Reshaping a minibinder against an NTF2-related export protein

The binder covers an exposed strand edge, a neighbouring helix and a largely nonpolar patch on its target, an NTF2-related export protein from Mycosphaerellaceae.

Target sequence: MEDVHDIGRAFVVRVYQLWDDEARRSDLKPLYKIDSTLSFGSTIMGYTGAGADILENVLNICPPATRHEIVSIDSQGSRDDMIVLAVGKVFIDKSKDPLYFSEVFHLKTEIPGDSASRYILKDIIRMTKAA

Starting minibinder, 72 residues: SEIYFYYEGTVIKITPEKEKLFRQAMKLEFRLLILDDDDDDDDDDDDDEDDSEEKVEKLRAELRSLIEELRQ

Predicted complex (target, then binder):
């Protein structure tokens, strides 16, 4: 049985690889299912709704050149139902200053024991200029 | 699908007729979030910081106007 920390790390690394590859950003959308939710925001405002809808809106406004630098990944739960917290920096476009992000994933599998069926049930993204 | 927008303790449901304004507000807020301060003072003229602060304040005023329209 694969360790929950290894599963969470592999998932988060893959998510940010997709984000940081302009040609593959659209591959993020299928990670969200019909009942998935995404909350995206900063310290003063946020938006929440159906995961794929909010993701599409964020992808339309976020410049395509991003680089996530992960600082920590913490996972709890089981392979079929887990919470993952990722914290780090994201460099957007040609900016020299990063944004600081924290992101919580609630991950589930549609088919128990099948890692290929893992999806994001709930997602919370927060970004700030200051650490 | 429904989008809920949170600002200063209020919640606004984004209806289809408000989606264009909402996308404009999201884009503007994100632009404000990623705007650099001045990280190379030696490379810039004296007026660059004044222009940057004026630009930021203009964008913030535009954002407030968009949010107020969304509340109606």
């Amino acid at each position: 049985m694969e360790d929950v920390h290894d599963i969470g790390r592999a998932f988060v690394v893959r998510v940010y690889q997709l984000w940081d590859d302009e040609a593959r950003r659209s591959d993020l959308k299928p990670l969200y299912k019909i009942d998935s939710t995404l909350s995206f925001g900063s310290t003063i405002m946020g938006y929440t709704g159906a995961g794929a809808d909010i993701l599409e809106n964020v992808l339309n406004i976020c410049p395509p050149a991003t680089r996530h630098e992960i600082v920590s990944i913490d996972s709890q739960g089981s392979r079929d139902d887990m919470i993952v917290l990722a914290v780090g920096k994201v460099f957007i476009d040609k900016s020299k200053d990063p944004l600081y992000f924290s992101e919580v994933f609630h991950l589930k599998t549609e088919i128990p024991g099948d890692s290929a069926s893992r999806y994001i049930l709930k997602d919370i993204i927060r970004m700030t200029k200051a650490a | 699908s429904e989008i809920y927008f949170y600002y200063e303790g209020t919640v606004i449901k984004i209806t289809p007729e408000k989606e264009k304004l909402f996308r404009q507000a999201m884009k503007l807020e994100f632009r404000l979030l990623i705007l650099d301060d001045d990280d190379d003072d030696d490379d810039d003229d004296d007026d660059d910081e004044d222009d940057s602060e004026e630009k930021v304040e203009k964008l913030r005023a535009e954002l407030r106007s968009l949010i107020e329209e969304l509340r109606q």

Every structure and every effect on binding here is computed, not measured. Each step makes substitutions in the parent sequence, the best binder so far, and is compared with it.

1. What follows from Y4->E, K27->N and D40->P? Y4 pairs backbones with target T48, helical K27 rests on target I61, and loop residue D40 has no steady partner. Prediction: Computed binding goes down, and the parent sequence stays. E4 and N27 keep the old contacts, but the binder loses hydrogen bonds elsewhere, to target D53 and K129. No single substitution can be blamed.

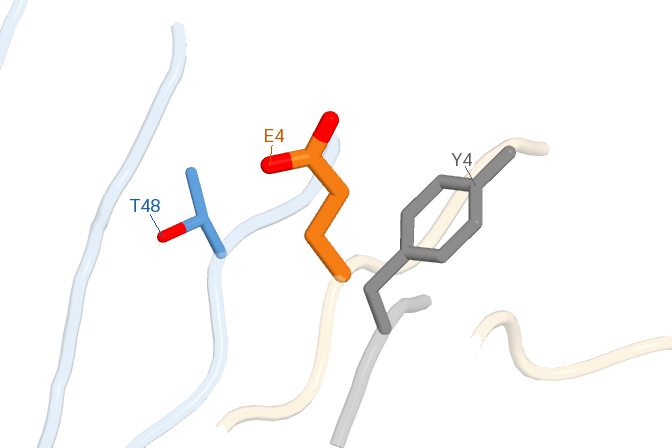
Y4->E beside target T48, with the old side chain gray, the new one orange and the target blue. The close-ups each come from a single predicted structure, whose polar contacts are dashed; some don't hold up in repeat predictions, and the text doesn't count them.

2. How about S1->F, I34->F and D39->E? S1 hydrogen-bonds to target D53, helical I34 lies against target P63 and I92, and D39 touches target K96. Prediction: The variant ranks far worse and is dropped. It cannot be placed reliably on the target, so contacts offer no explanation.

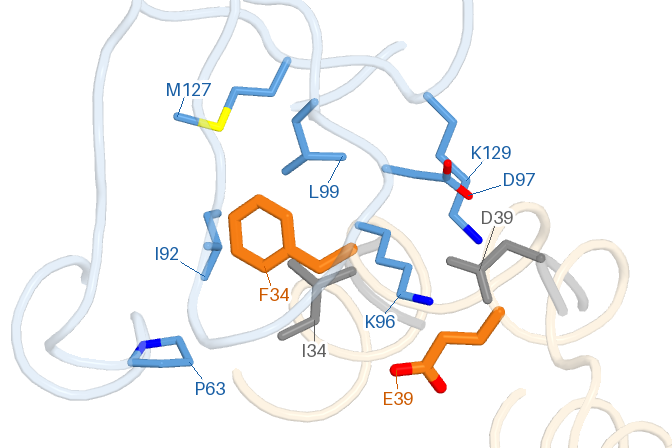
I34->F and D39->E, overlaid on the parent's pose near target P63, I92 and K96.

3. What if I34->F comes with K27->R and E29->Q? The old residues meet target P63 and I92, I61, and M45 respectively, and E29 hydrogen-bonds to target S42. Prediction: The modelled interface deteriorates, and nothing is kept. R27 holds target I61, Q29 loses the hydrogen bond, and F34 adds target L99. Binder F30 leaves target C62, P63 and I92, perhaps crowded by the new ring.

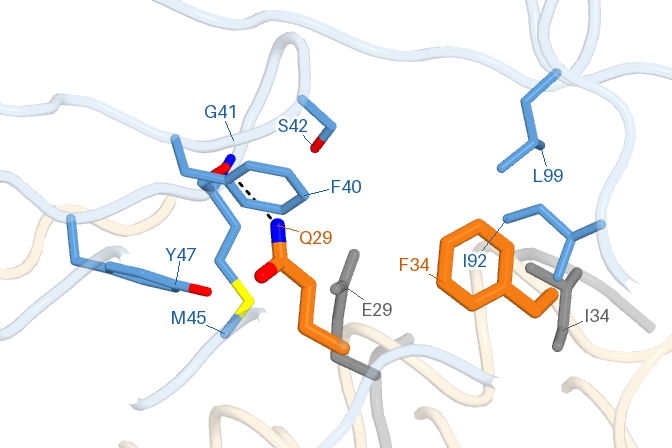
I34->F and E29->Q near target S42, M45, I92 and L99.

4. Does the charge reversal D36->K matter? Loop residue D36 hydrogen-bonds to target S95 and sits near the target's similarly charged D97. Prediction: Computed binding is about level, so D36 stays. K36 finds no lasting partner; relief from repulsion may offset the lost bond.

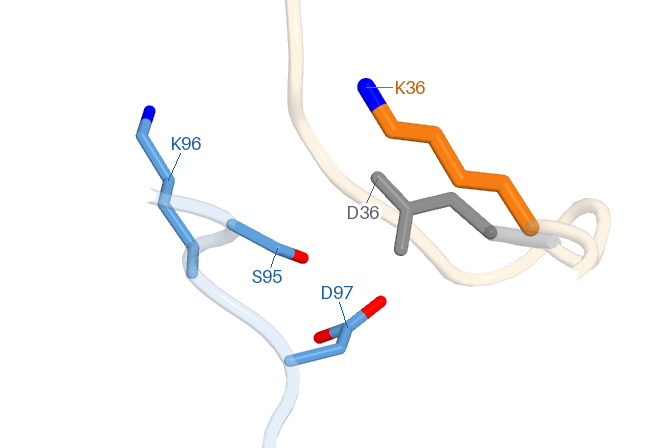
D36->K near target S95, K96 and D97.

5. And D39->Q, in the same loop, where D39 leans on target K96? Prediction: The variant ranks about the same and is set aside. Q39 makes no steady contact, suggesting that the old one contributes little.

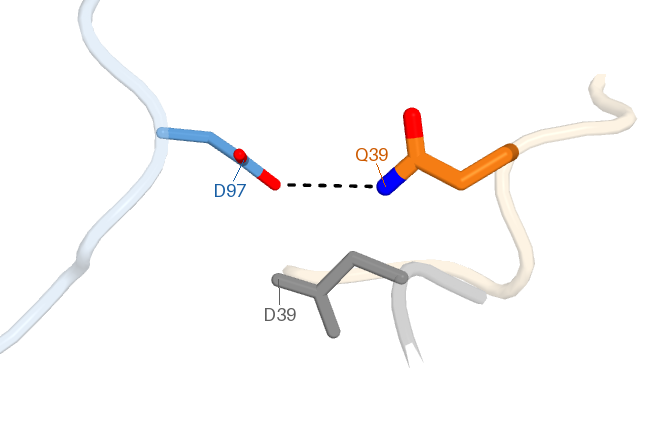
D39->Q near target D97, with the old binder overlaid on the new pose.

6. What do K27->L, E29->N and I34->F do? K27 contacts target I61, E29 target S42 and M45, and I34 target P63 and I92. Prediction: The set is computed to be unfavorable and is discarded. L27 only grazes its partner, N29 loses the bond to target S42, and F34 keeps the old packing. The cause is not isolated.

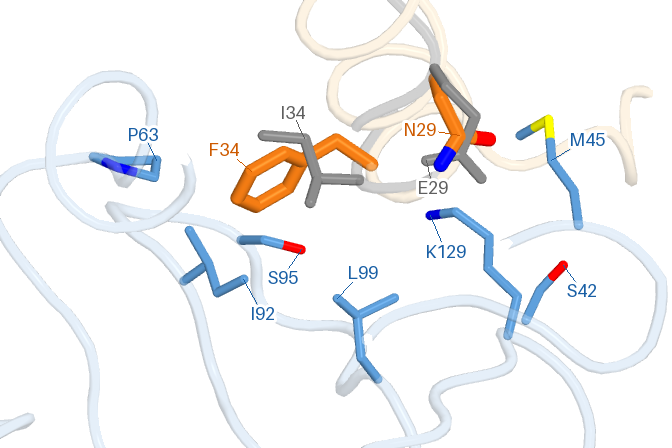
I34->F and E29->N near target S42, M45, P63 and I92.

7. Suppose I34->F, at target P63 and I92, joins S1->A and D37->E? S1 bonds to target D53, while D37 brushes target K129. Prediction: Computed binding goes down, leaving the parent sequence in place. A1 loses the bond and E37 has no steady partner. F34 reaches target L99 as binder L33 leaves it, and binder F30 loses target I92. The ring may displace its neighbours, though it is never tested alone.

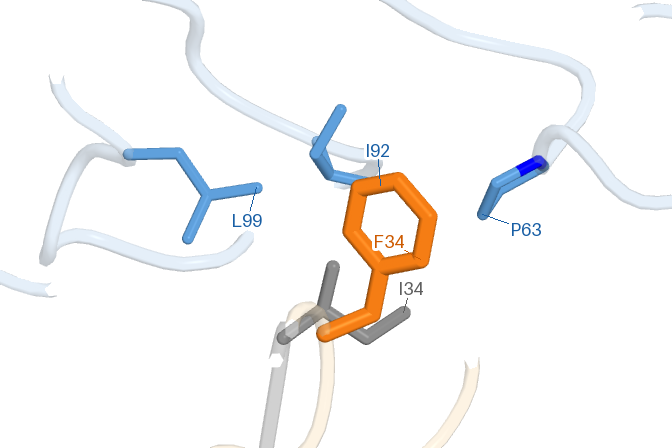
I34->F among target P63, I92 and L99.

8. What happens with M26->A, which shortens a helix side chain lying against target Y47? Prediction: Computed binding goes up, and A26 enters the parent sequence. Alanine still meets target Y47, while binder L33 gains target M127 and binder F30 loses target P63. A small, helix-friendly residue probably lets the helix settle more comfortably.

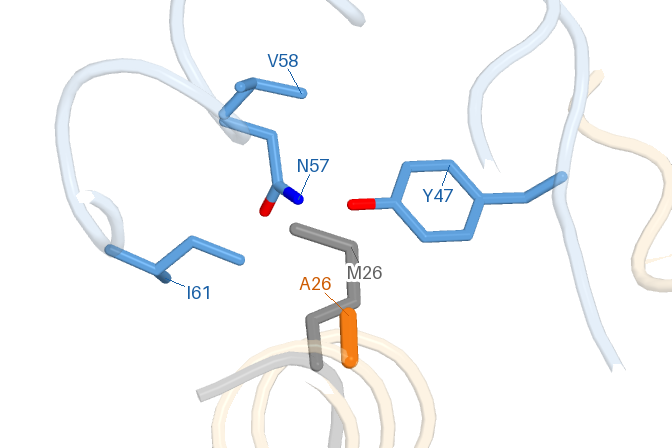
M26->A near target Y47, N57, V58 and I61.

9. How do S1->D, F22->I and R23->T fare? S1 now skims target A50 and D53. In the helix, F22 rests on target Y47, and R23 forms a salt bridge with target D53 and a hydrogen bond with target N57. Prediction: The variant ranks worse and is not kept. D1 pairs backbones with target A50 and I22 retains its partner, but short T23 loses both polar links, a plausible cost.

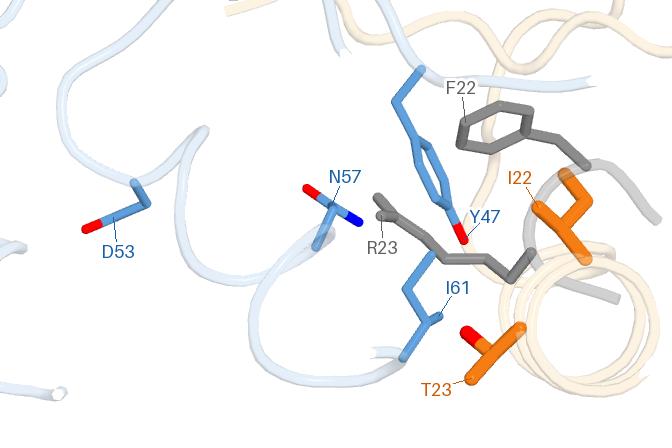
R23->T and F22->I near target Y47, D53, N57 and I61.

10. What of K27->R, E29->G and D38->E? K27 touches target I61, E29 engages target S42 and M45, and D38 has no steady partner. Prediction: The modelled interface improves, and all three carry forward. R27 adds a hydrogen bond to target N60, binder F22 gains target N57 and I61, and G29 and E38 make only glancing contact. A closer fit to the target helix may outweigh lost strand contacts and the bond to target S42.

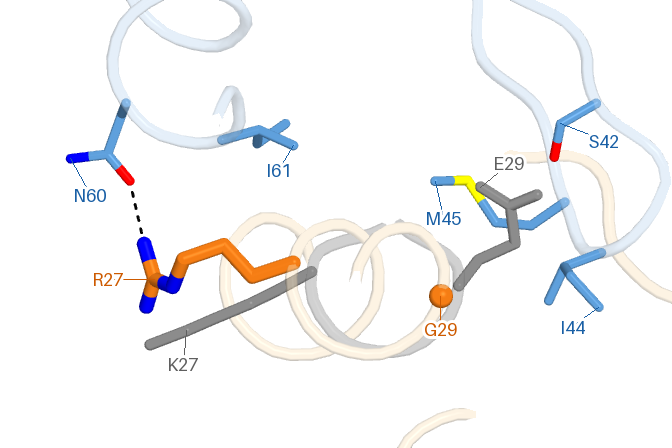
K27->R and E29->G near target S42, M45, N60 and I61.

11. What comes of F5->L, F30->L and L32->I? Strand residue F5 covers target M45 and G46. In the helix, F30 sits among target F40, P63, I92, L99 and M127, and L32 meets target I44. Prediction: The trio is computed to be favorable and joins the parent sequence. L5 keeps target M45, L30 target P63 and I92, and I32 target I44; binder I34 gains a backbone hydrogen bond to target K129. Smaller nonpolar side chains may fit more easily, but the credit is shared.

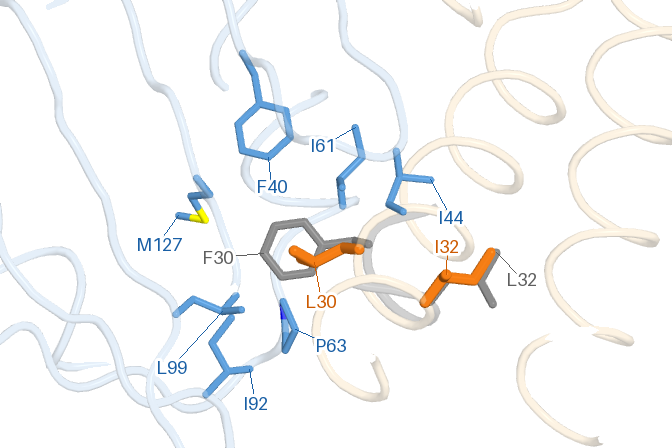
F30->L and L32->I near target F40, I44, P63 and I92.

12. Where do Y4->F, L33->I and E38->K lead? Y4 pairs with target T48, helical L33 nestles among target S42, I44, L99 and M127, and E38 grazes target D97 and K129. Prediction: Computed binding goes down sharply, and the parent sequence stands. No trustworthy pose emerges, so disturbed packing at binder position 33 is only a guess.

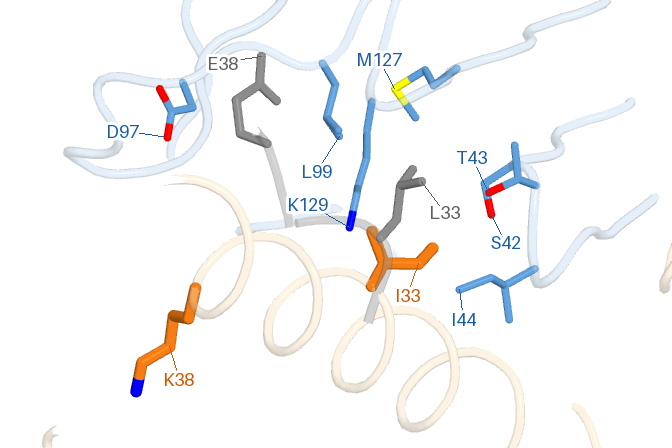
L33->I and E38->K near target I44, D97, L99, M127 and K129.

13. What about E2->N, R23->Y and D36->S? E2 pairs backbones with target A50, R23 bonds to target N57 and lies along target N60 and I61, and D36 brushes target K129. Prediction: The ranking hardly moves, and none is adopted. N2 loses its pairing and S36 stays peripheral. Y23 reproduces arginine's contacts, which may explain the tolerance.

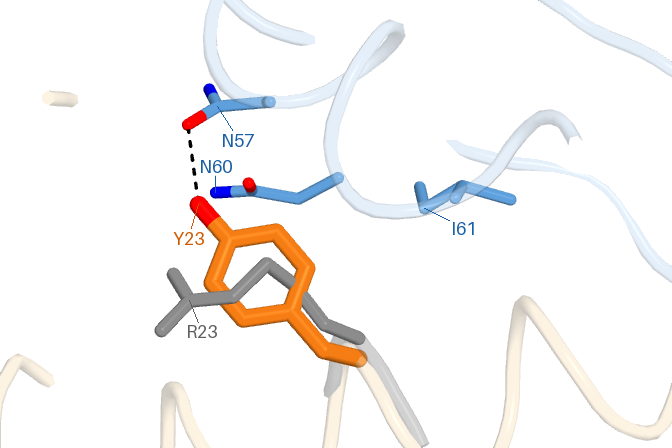
R23->Y beside target N57, N60 and I61.

14. Do E2->N, Y4->T and E8->K shift anything? Strand residues E2 and Y4 pair with target A50 and T48; loop residue E8 lacks a steady partner. Prediction: The set is computed to be roughly neutral and is left behind. Both pairings survive, presumably because they use backbone atoms.

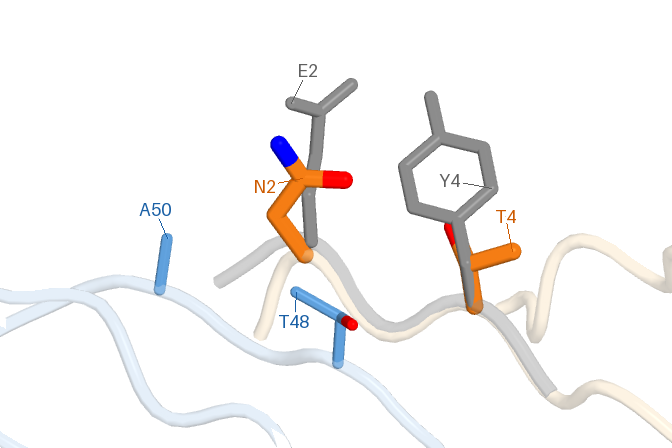
Y4->T and E2->N opposite target T48 and A50.

15. How does the binder take E2->T, A25->Y and L30->K? E2 pairs with target A50, helical A25 skims target M45, and L30 rests on target P63 and I92. Prediction: The modelled interface deteriorates greatly, and the set is dropped. T2 keeps its pairing and Y25 makes little contact. K30 abandons leucine's partners and bonds to the backbone of target C62, while binder R23 loses target N57. Charge at a nonpolar patch is the likeliest cause.

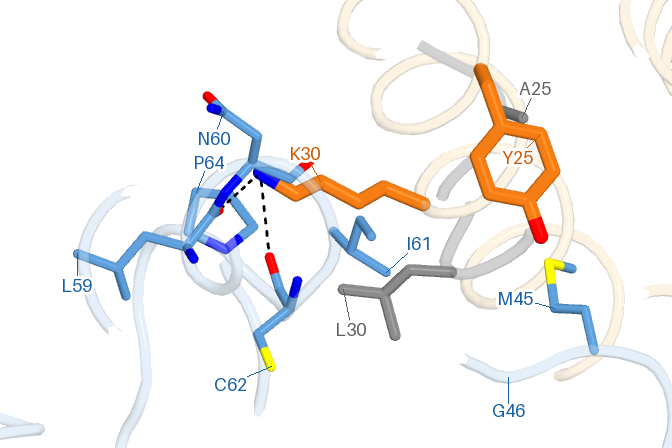
L30->K and A25->Y near target M45, G46, I61 and C62.

16. What if E2->N and Y4->T, opposite target A50 and T48, accompany D37->N, where D37 has no steady contact? Prediction: Computed binding is about unchanged, and the parent sequence stays. T4 remains paired and N2 does not. N37 bonds to the backbone of target D97, P98 and A130, but binder I34 loses its bond to target K129, so gains and losses may cancel.

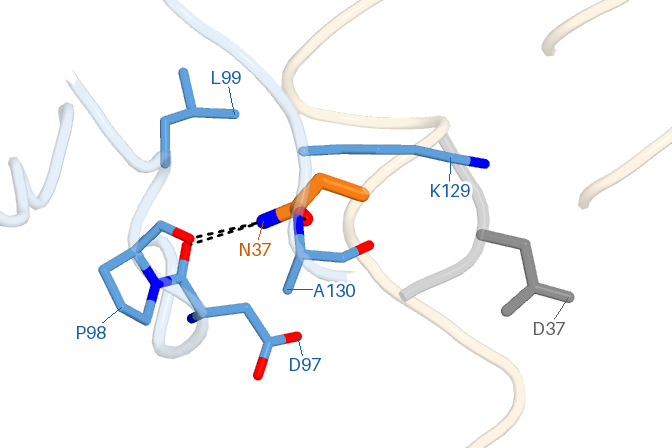
D37->N near target D97, P98, K129 and A130, with the old binder overlaid on the new pose.

The best design comes from step 11 and ranks far better than the start in predicted binding. It carries F5->L, M26->A, K27->R, E29->G, F30->L, L32->I and D38->E.

Final sequence: SEIYLYYEGTVIKITPEKEKLFRQAARLGLRILILDDEDDDDDDDDDDEDDSEEKVEKLRAELRSLIEELRQ

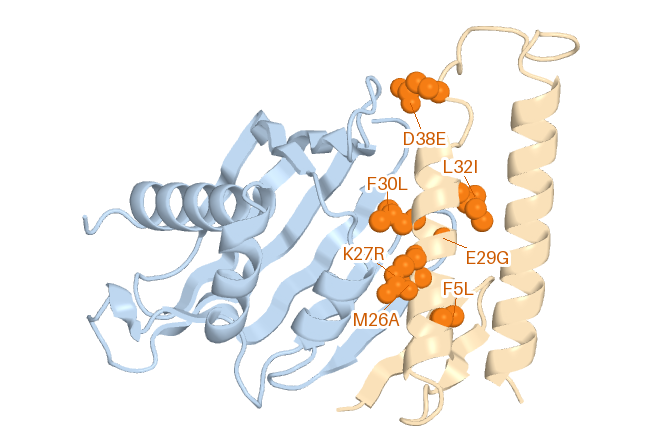
The final complex, with the target pale blue, the binder pale orange and side chains that differ from the start as orange spheres.

What does this target want? The predictions favor a binder strand whose positions 2, 4 and 6 pair backbones with target A50, T48 and G46, with some freedom of side chain at 2 and 4, and leucine at 5 against target M45. Facing target Y47 and the target helix, they favor phenylalanine at 22, long hydrogen-bonding residues at 23 and 27, and alanine at 26, the only gain traced to one substitution. Aliphatic residues at 30, 32, 33 and 34 suit the patch formed by target I44, P63, I92, L99 and M127, while single changes in the acidic loop make little difference. On evidence from combined substitutions only, the predictions argue against lysine at 30, phenylalanine at 34, threonine at 23 and possibly isoleucine at 33.